Side-chain swaps in a minibinder against a putative bacterial pre-16S rRNA nuclease

The surface that the binder covered on this putative pre-16S rRNA nuclease was made of helices, loops and a short stretch of strand, and mixed nonpolar and charged side chains. The binder, 72 residues in three helices, lay against it mainly through its second helix. Every structure and binding effect here was computed, and none was measured.

Target: MRILGMDYGRRRLGFAVSDETALIARPLPTYRRSHAPATDLAHVARLTRSLDIHAVVIGLPLHMNGSKGEMAQEVEAFAARLKSEISVPIHFWDERLSSHEAERVLLEGDVKRKDRKLLRDGLAATLILQGYLDHQRQQATPCEPPPADD

Starting binder: NSDDSERNRKIKRIIRDLIKSFREFKRRNGTDEDDIQFFLSMMVILIPILRRNGQPDLLRRLLRFMREIFRD

Predicted starting complex, target first:
Amino acid sequence: MRILGMDYGRRRLGFAVSDETALIARPLPTYRRSHAPATDLAHVARLTRSLDIHAVVIGLPLHMNGSKGEMAQEVEAFAARLKSEISVPIHFWDERLSSHEAERVLLEGDVKRKDRKLLRDGLAATLILQGYLDHQRQQATPCEPPPADD
Amino acid sequence: NSDDSERNRKIKRIIRDLIKSFREFKRRNGTDEDDIQFFLSMMVILIPILRRNGQPDLLRRLLRFMREIFRD
Repeated sequence: MRILGMDYGRRRLGFAVSDETALIARPLPTYRRSHAPATDLAHVARLTRSLDIHAVVIGLPLHMNGSKGEMAQEVEAFAARLKSEISVPIHFWDERLSSHEAERVLLEGDVKRKDRKLLRDGLAATLILQGYLDHQRQQATPCEPPPADD
Repeated sequence: NSDDSERNRKIKRIIRDLIKSFREFKRRNGTDEDDIQFFLSMMVILIPILRRNGQPDLLRRLLRFMREIFRD
């Protein structure tokens, strides 16, 4: 059951895909958007078919206070059009939910500021998808024992 | 439990294949920004998982590998 992650941008669409057991996300090549929205939608639909995708997860870029800006509205409009082109469900994922762990890893690995900027452009879809996958797994394991009390 | 053990085995295999693939690619072509972005993306995903799963030897190996990428 593969899941596709997408990071929406005005000039580029970022992609990631999970393994067949929906555990680990990996990045896919970034798609440079065309001047024709229908071409962009067809590209996403083709990825969904060629990778045997069972769901699409799209990042929702909310303001830090949780409100929707213009970009979040564009994402929702794109998803609404995409829904008519694919036969699998579309989920949104709040991009704010995943960022601290990524920053901690970059600091632990001694990743410089310039290189972090490069990763942000190529990493966003992967973090979106992995955040979603981790959340789904936590809901699927309700019997995990709590730590013992003193 | 058995699900965590299977997941850990898959993650260990992915990491082994990732390191092997990077070293083979670097040997043939050198390292460029696209390769660095891909491998770092995978490390940003995998390191938190390894920390939660309590795999310190593999975590230490990935952090050392990550620093190796940035040497140049």

Each mutant was built on the running best and compared with it. Swapped residues belong to the binder, and the residues they touch belong to the target.

1. Isoleucine 45 to glutamine altered a second-helix residue that rested on Thr126, Leu127 and Gln130. Computed binding went down sharply, and the swap was dropped. The mutant could not be placed reliably on the target, probably because a polar amide suited this partly greasy patch poorly.

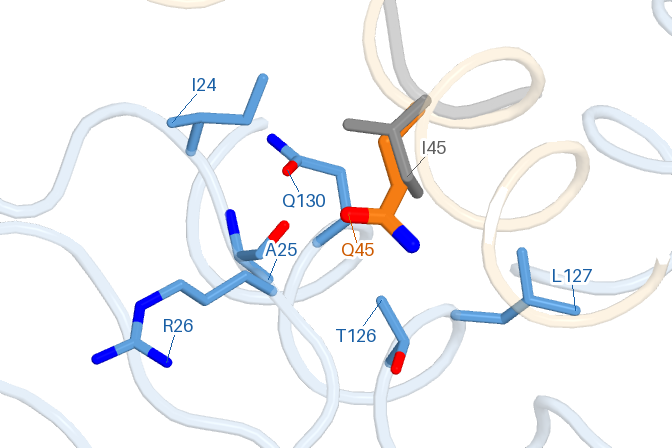
Isoleucine 45 to glutamine near Thr126, Leu127 and Gln130, with the old side chain gray, the new one orange and target residues blue. These views use one predicted model apiece and draw its polar contacts as dashes; the discussion ignores those that don't recur across predictions.

2. Leucine 63 to glutamate replaced a third-helix residue lying against Glu108. The prediction hardly moved, and leucine stayed. The glutamate sat near that like charge, and binder Arg67 lost its hydrogen bond to the Glu108 backbone; the contacts did not explain why this cost so little.

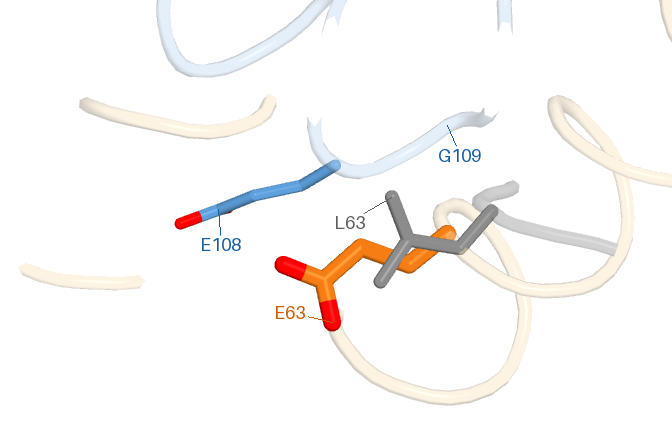
Leucine 63 to glutamate beside target Glu108 and Gly109.

3. Methionine 42 to tyrosine came with arginine 51 to histidine, both in the second helix. Met42 had touched Arg26, while Arg51 had paired with Glu108 near the like-charged Arg104. The mutant came out far behind in the prediction and was discarded. No dependable binding arrangement emerged. A bulky ring, a lost salt bridge or both could have been responsible.

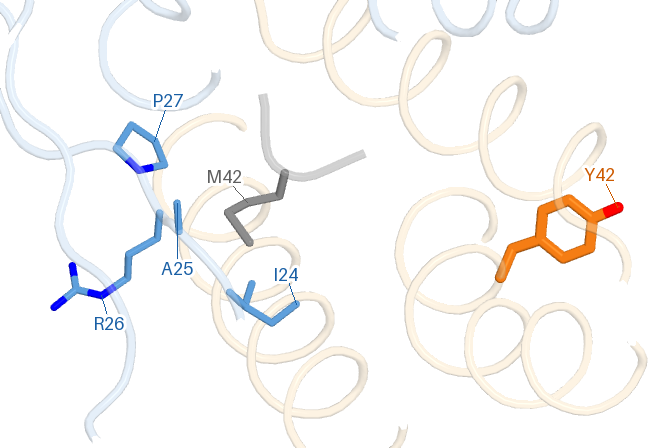
Methionine 42 to tyrosine near target Arg26 and Pro27, with the mutant overlaid on the earlier design's pose.

4. Leucine 59 to arginine changed a third-helix position with no lasting target contact. Computed binding went up, making this the running best. The arginine formed a salt bridge with Glu108. Added positive charge beside that acid may have helped, though removing the leucine could also have mattered.

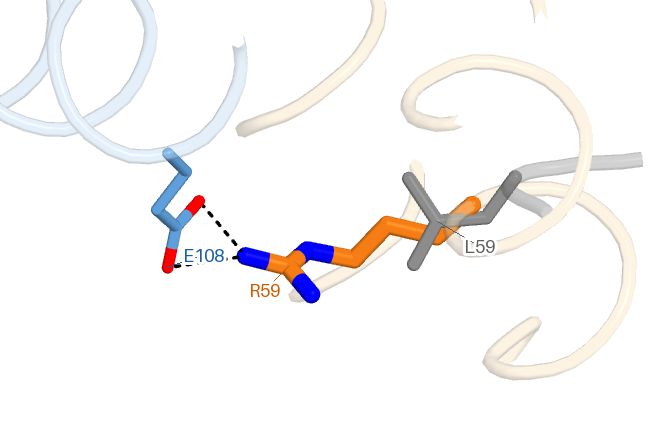
Leucine 59 to arginine with target Glu108.

5. Lysine 10 to histidine, in the first helix, accompanied arginine 67 to serine, in the third. Lys10 had made a salt bridge to Asp19 and a hydrogen bond to Thr21; Arg67 had bonded to the Glu108 backbone, touched Gly109 and paired with Asp110. The modelled interface held level, and neither swap was kept. His10 hydrogen-bonded to Asp19, while Ser67 only grazed Gly109 and Asp110, suggesting that both salt bridges were dispensable.

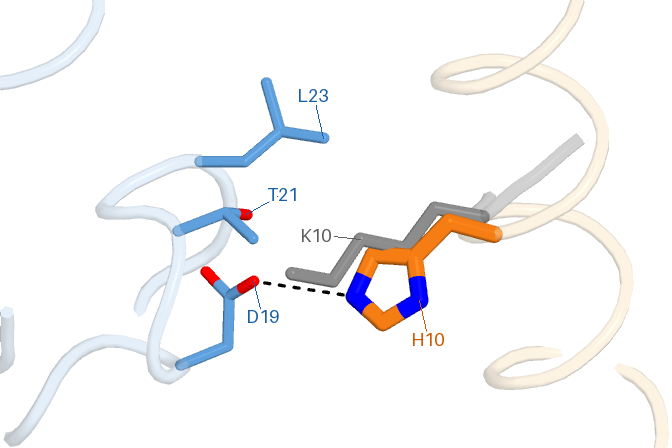
Lysine 10 to histidine near target Asp19, Thr21 and Leu23.

6. Arginine 7 to isoleucine removed a first-helix charge that lay against Leu23 and the like-charged Arg137. The mutant tied in the prediction and was set aside. Ile7 still touched Arg137 but left Leu23, so any relief from repulsion may have been offset by lost packing.

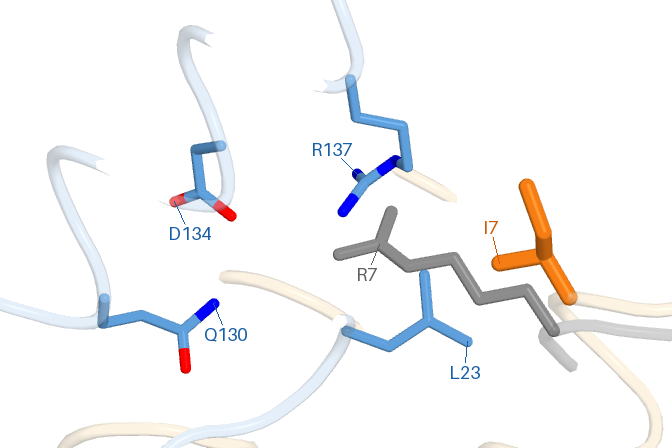
Arginine 7 to isoleucine near target Leu23 and Arg137.

7. Isoleucine 14 to tyrosine, in the first helix, was combined with isoleucine 49 to leucine, in the second. Both old residues had brushed Ile24, and Ile49 also Gln130. The modelled interface improved, and both swaps were carried forward. Tyr14 settled against Ile24, while Leu49 lightly touched Leu23, Ile24, Gln130 and Asp134. Better cover of that nonpolar loop was a plausible cause, but neither swap was tested alone.

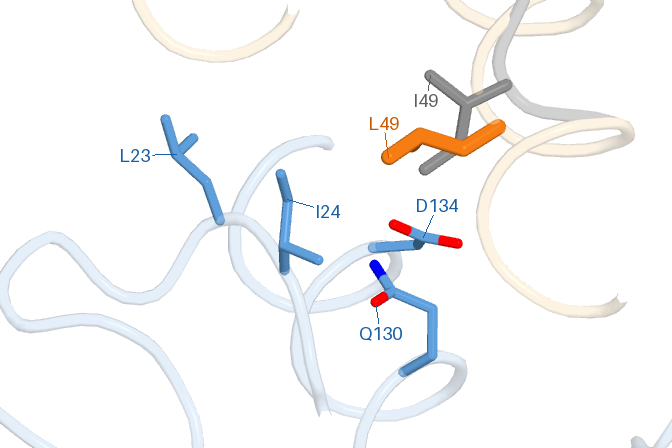
Isoleucine 49 to leucine among target Leu23, Ile24, Gln130 and Asp134.

8. Glutamine 37 to leucine and isoleucine 45 to asparagine both fell in the second helix. Gln37 had skimmed Leu118, Leu119 and Gly122; Ile45 had rested on Thr126, Leu127 and Gln130. Computed binding went down steeply, and the pair was rejected. Leu37 packed against Leu119, Gly122 and Leu123. Asn45 hydrogen-bonded to the Ala25 backbone and kept Gln130, but lost Thr126 and Leu127. Given the first mutant, polarity at 45 was the likelier culprit.

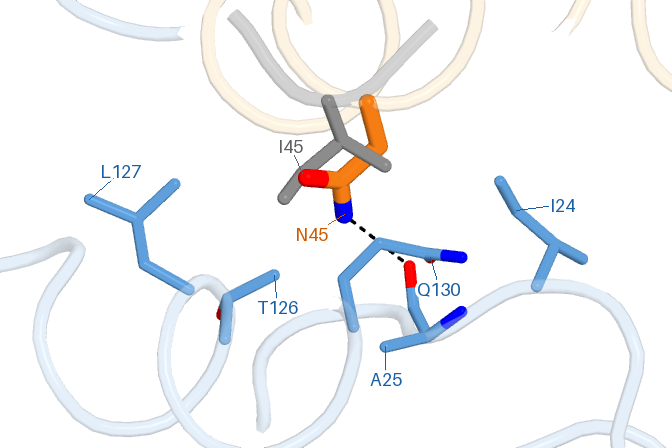
Isoleucine 45 to asparagine near target Ala25, Thr126, Leu127 and Gln130.

9. Phenylalanine 38 to tyrosine added a hydroxyl to a second-helix ring lying on Pro27. Computed binding was essentially unchanged, so phenylalanine remained. Tyrosine lay on the same proline, and its hydroxyl apparently added little.

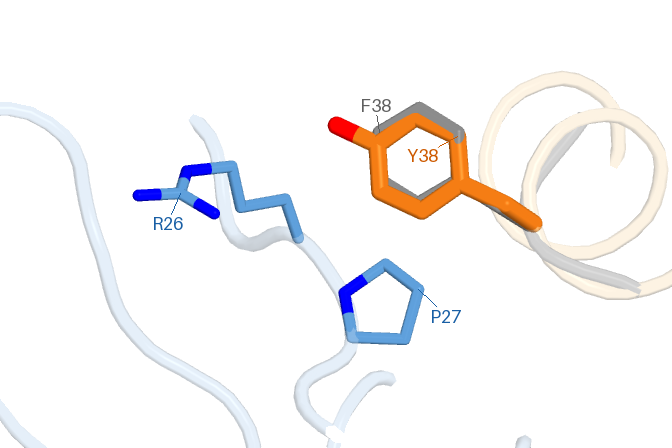
Phenylalanine 38 to tyrosine beside target Arg26 and Pro27.

10. Leucine 40 to arginine put a charge where the second helix met Val111, Asp115 and Leu119. The mutant came out even in the prediction and was not adopted. Arg40 kept only Leu119 and made no salt bridge to Asp115. Binder Phe70 picked up Val111 and Leu119, perhaps compensating.

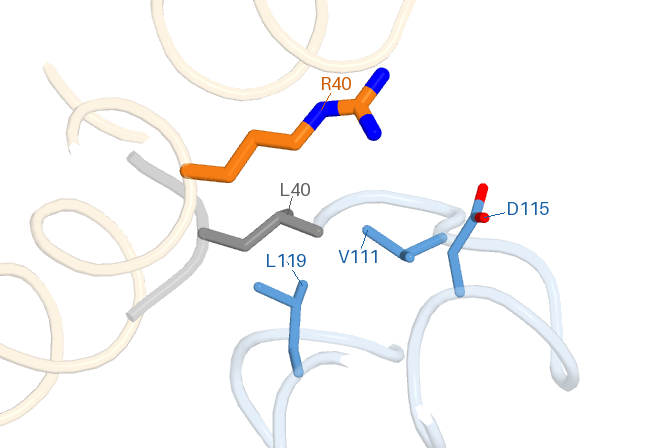
Leucine 40 to arginine near target Val111, Asp115 and Leu119.

11. Serine 41 to isoleucine enlarged a small, polar second-helix residue that touched Pro27. This mutant came out ahead in the prediction and became the running best. Ile41 kept Pro27 and also reached Leu119, Gly122, Leu123 and Thr126. The branched hydrocarbon probably filled a largely nonpolar hollow, left open by glycine's lack of a side chain.

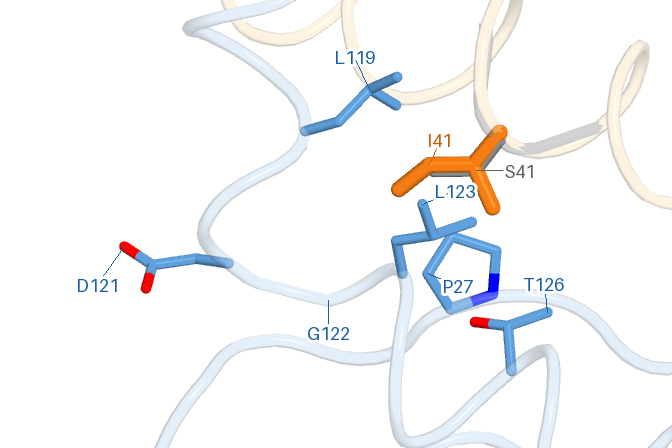
Serine 41 to isoleucine among target Pro27, Leu119, Gly122, Leu123 and Thr126.

12. Lysine 10 to arginine was paired with proline 48 to methionine. By then Lys10 only grazed Thr21, while Pro48, in the second helix, sat on Glu101 and Val105. Computed binding went up, and both swaps were retained. Arg10 just brushed Thr21 and Leu23, whereas Met48 reached Ser98, Glu101, Ala102 and Leu127. Longer reach and a helix relieved of a proline made methionine the more plausible contributor, though it was never isolated.

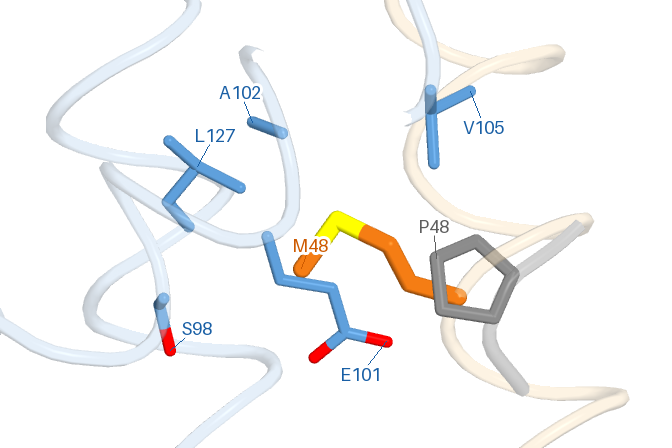
Proline 48 to methionine near target Ser98, Glu101, Ala102, Val105 and Leu127.

13. Asparagine 1 to serine came with arginine 52 to lysine. The terminal Asn1 had no regular target partner, and Arg52, in the second helix, formed a salt bridge with Asp134. The modelled interface neither improved nor deteriorated, and the running best stood. Ser1 likewise found no partner, and Lys52 preserved the bridge.

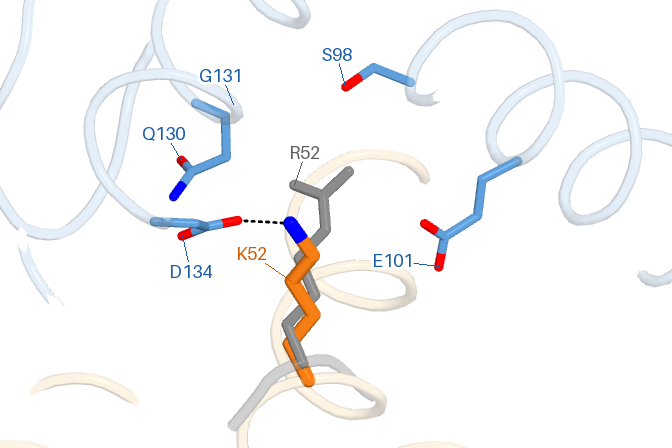
Arginine 52 to lysine near target Glu101, Gln130 and Asp134.

14. Arginine 52 to lysine was then made alone, at the same contact with Asp134. The prediction was again level, and arginine stayed. Lysine paired with the aspartate, suggesting that either positive side chain could serve.

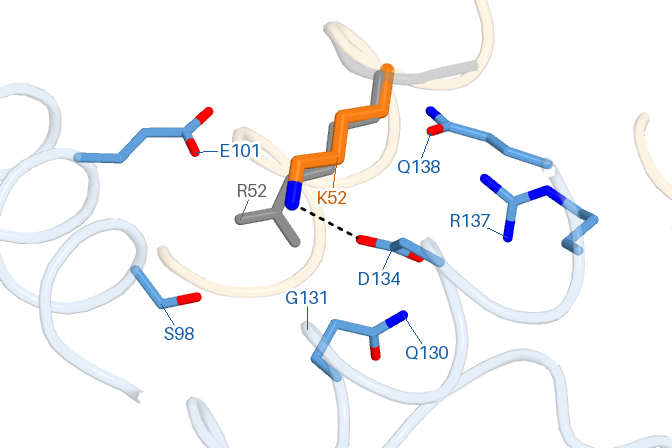
Arginine 52 to lysine with target Asp134 and Arg137.

15. Valine 44 to isoleucine lengthened a second-helix residue nestled against Ala102, Val105 and Leu106. Computed binding stayed about the same, and valine was kept. Ile44 additionally reached Leu119, but binder Phe70 and Asp72 lost their contacts with Lys112, possibly cancelling any gain.

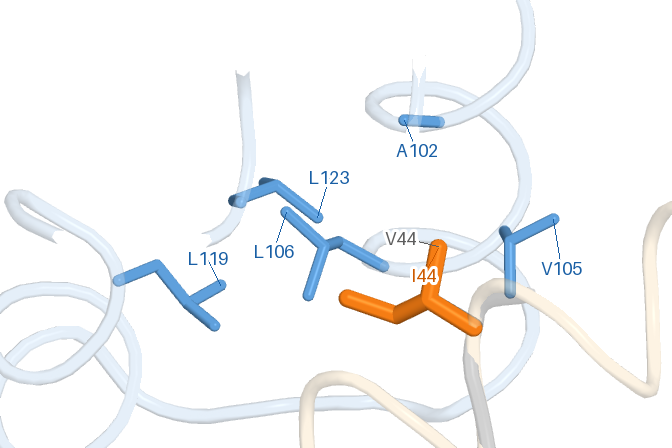
Valine 44 to isoleucine among target Ala102, Val105, Leu106 and Leu119.

16. Arginine 59 to alanine cut back the side chain bridging to Glu108. The mutant drew level in the prediction and was not taken forward. Ala59 made no steady contact, but binder Arg51 took over the salt bridge, which may explain the tolerance.

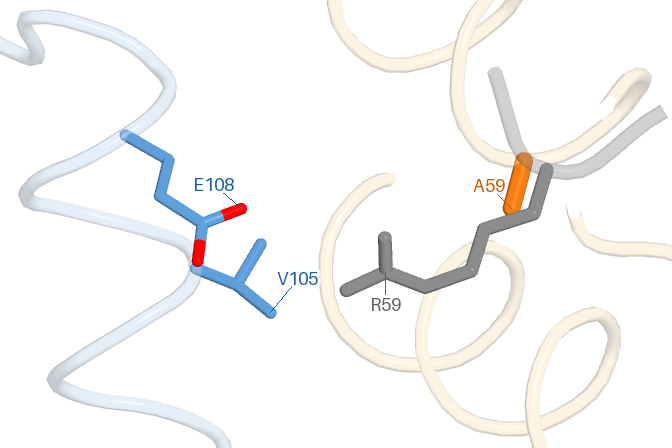
Arginine 59 to alanine near target Val105 and Glu108.

17. Valine 44 to isoleucine and arginine 52 to lysine were combined, revisiting the contacts with Ala102, Val105 and Leu106 and with Asp134. The modelled interface was much as before, so both were left out. Ile44 added Leu119 and Leu123, and Lys52 held the bridge. The original residues apparently did these jobs adequately.

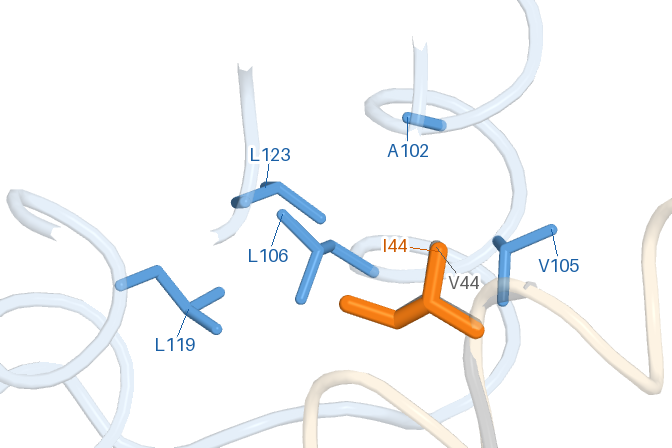
Valine 44 to isoleucine near target Ala102, Val105, Leu106, Leu119 and Leu123.

18. Isoleucine 41 to histidine accompanied arginine 67 to tyrosine. Ile41 had spanned Pro27, Leu119, Gly122, Leu123 and Thr126; Arg67 had bonded to the Glu108 backbone and touched Gly109. The modelled interface deteriorated, and the mutant was dropped. His41 lost Thr126, while Tyr67 lay on Gly109 and Asp110 without the hydrogen bond. Since serine had been tolerated at 67, a polar ring at 41 was the stronger suspect, though tyrosine could have contributed.

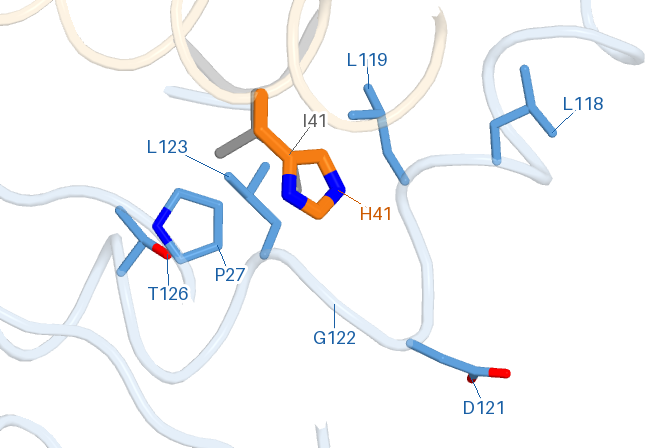
Isoleucine 41 to histidine among target Pro27, Leu119, Gly122, Leu123 and Thr126.

19. Phenylalanine 70 to methionine replaced a third-helix residue that touched Val111 and shared a backbone hydrogen bond with Lys112. Computed binding showed no clear change, and phenylalanine stayed. Met70 traded those contacts for Asp115, hinting that this end of the binder was adaptable.

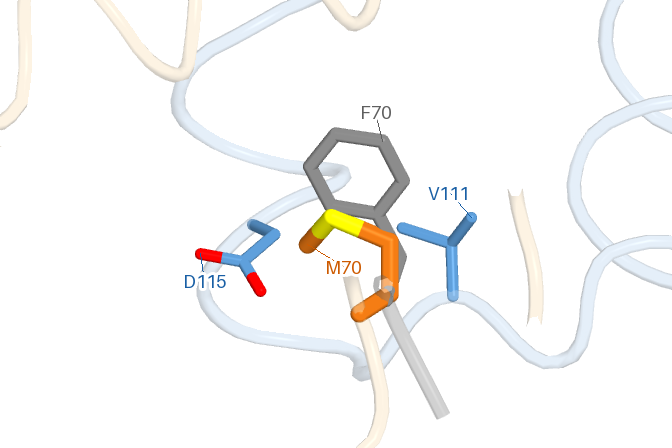
Phenylalanine 70 to methionine near target Val111 and Asp115.

The overall best was mutant 12, which came out far ahead of the start in the prediction, with a confidently modelled interface. It carried Arg10, Tyr14, Ile41, Met48, Leu49 and Arg59.

Final binder: NSDDSERNRRIKRYIRDLIKSFREFKRRNGTDEDDIQFFLIMMVILIMLLRRNGQPDLRRRLLRFMREIFRD

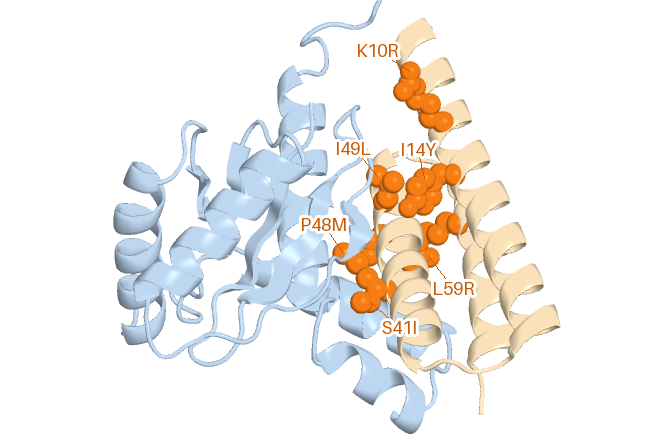
The final complex, with the target pale blue, the binder pale orange and side chains that differ from the start as orange spheres.

The predictions favored a nonpolar face on the binder's second helix: isoleucine at 41 over target Gly122 and Leu123, isoleucine at 45 against Thr126 and Leu127, and valine or isoleucine at 44 against Ala102, Val105 and Leu106. Methionine at 48, reaching Leu127, and tyrosine at 14, covering Ile24, also looked useful, although each arrived with a second swap.

Around that core, the favored designs had a positive side chain at 52 for target Asp134 and an arginine at 59 or 51 for Glu108. Binder positions 7, 38, 40, 63 and 70 each tolerated the replacement tried. The predictions argued most strongly against polar amides at 45 and the pairing of Tyr42 with His51, and more moderately against His41 with Tyr67.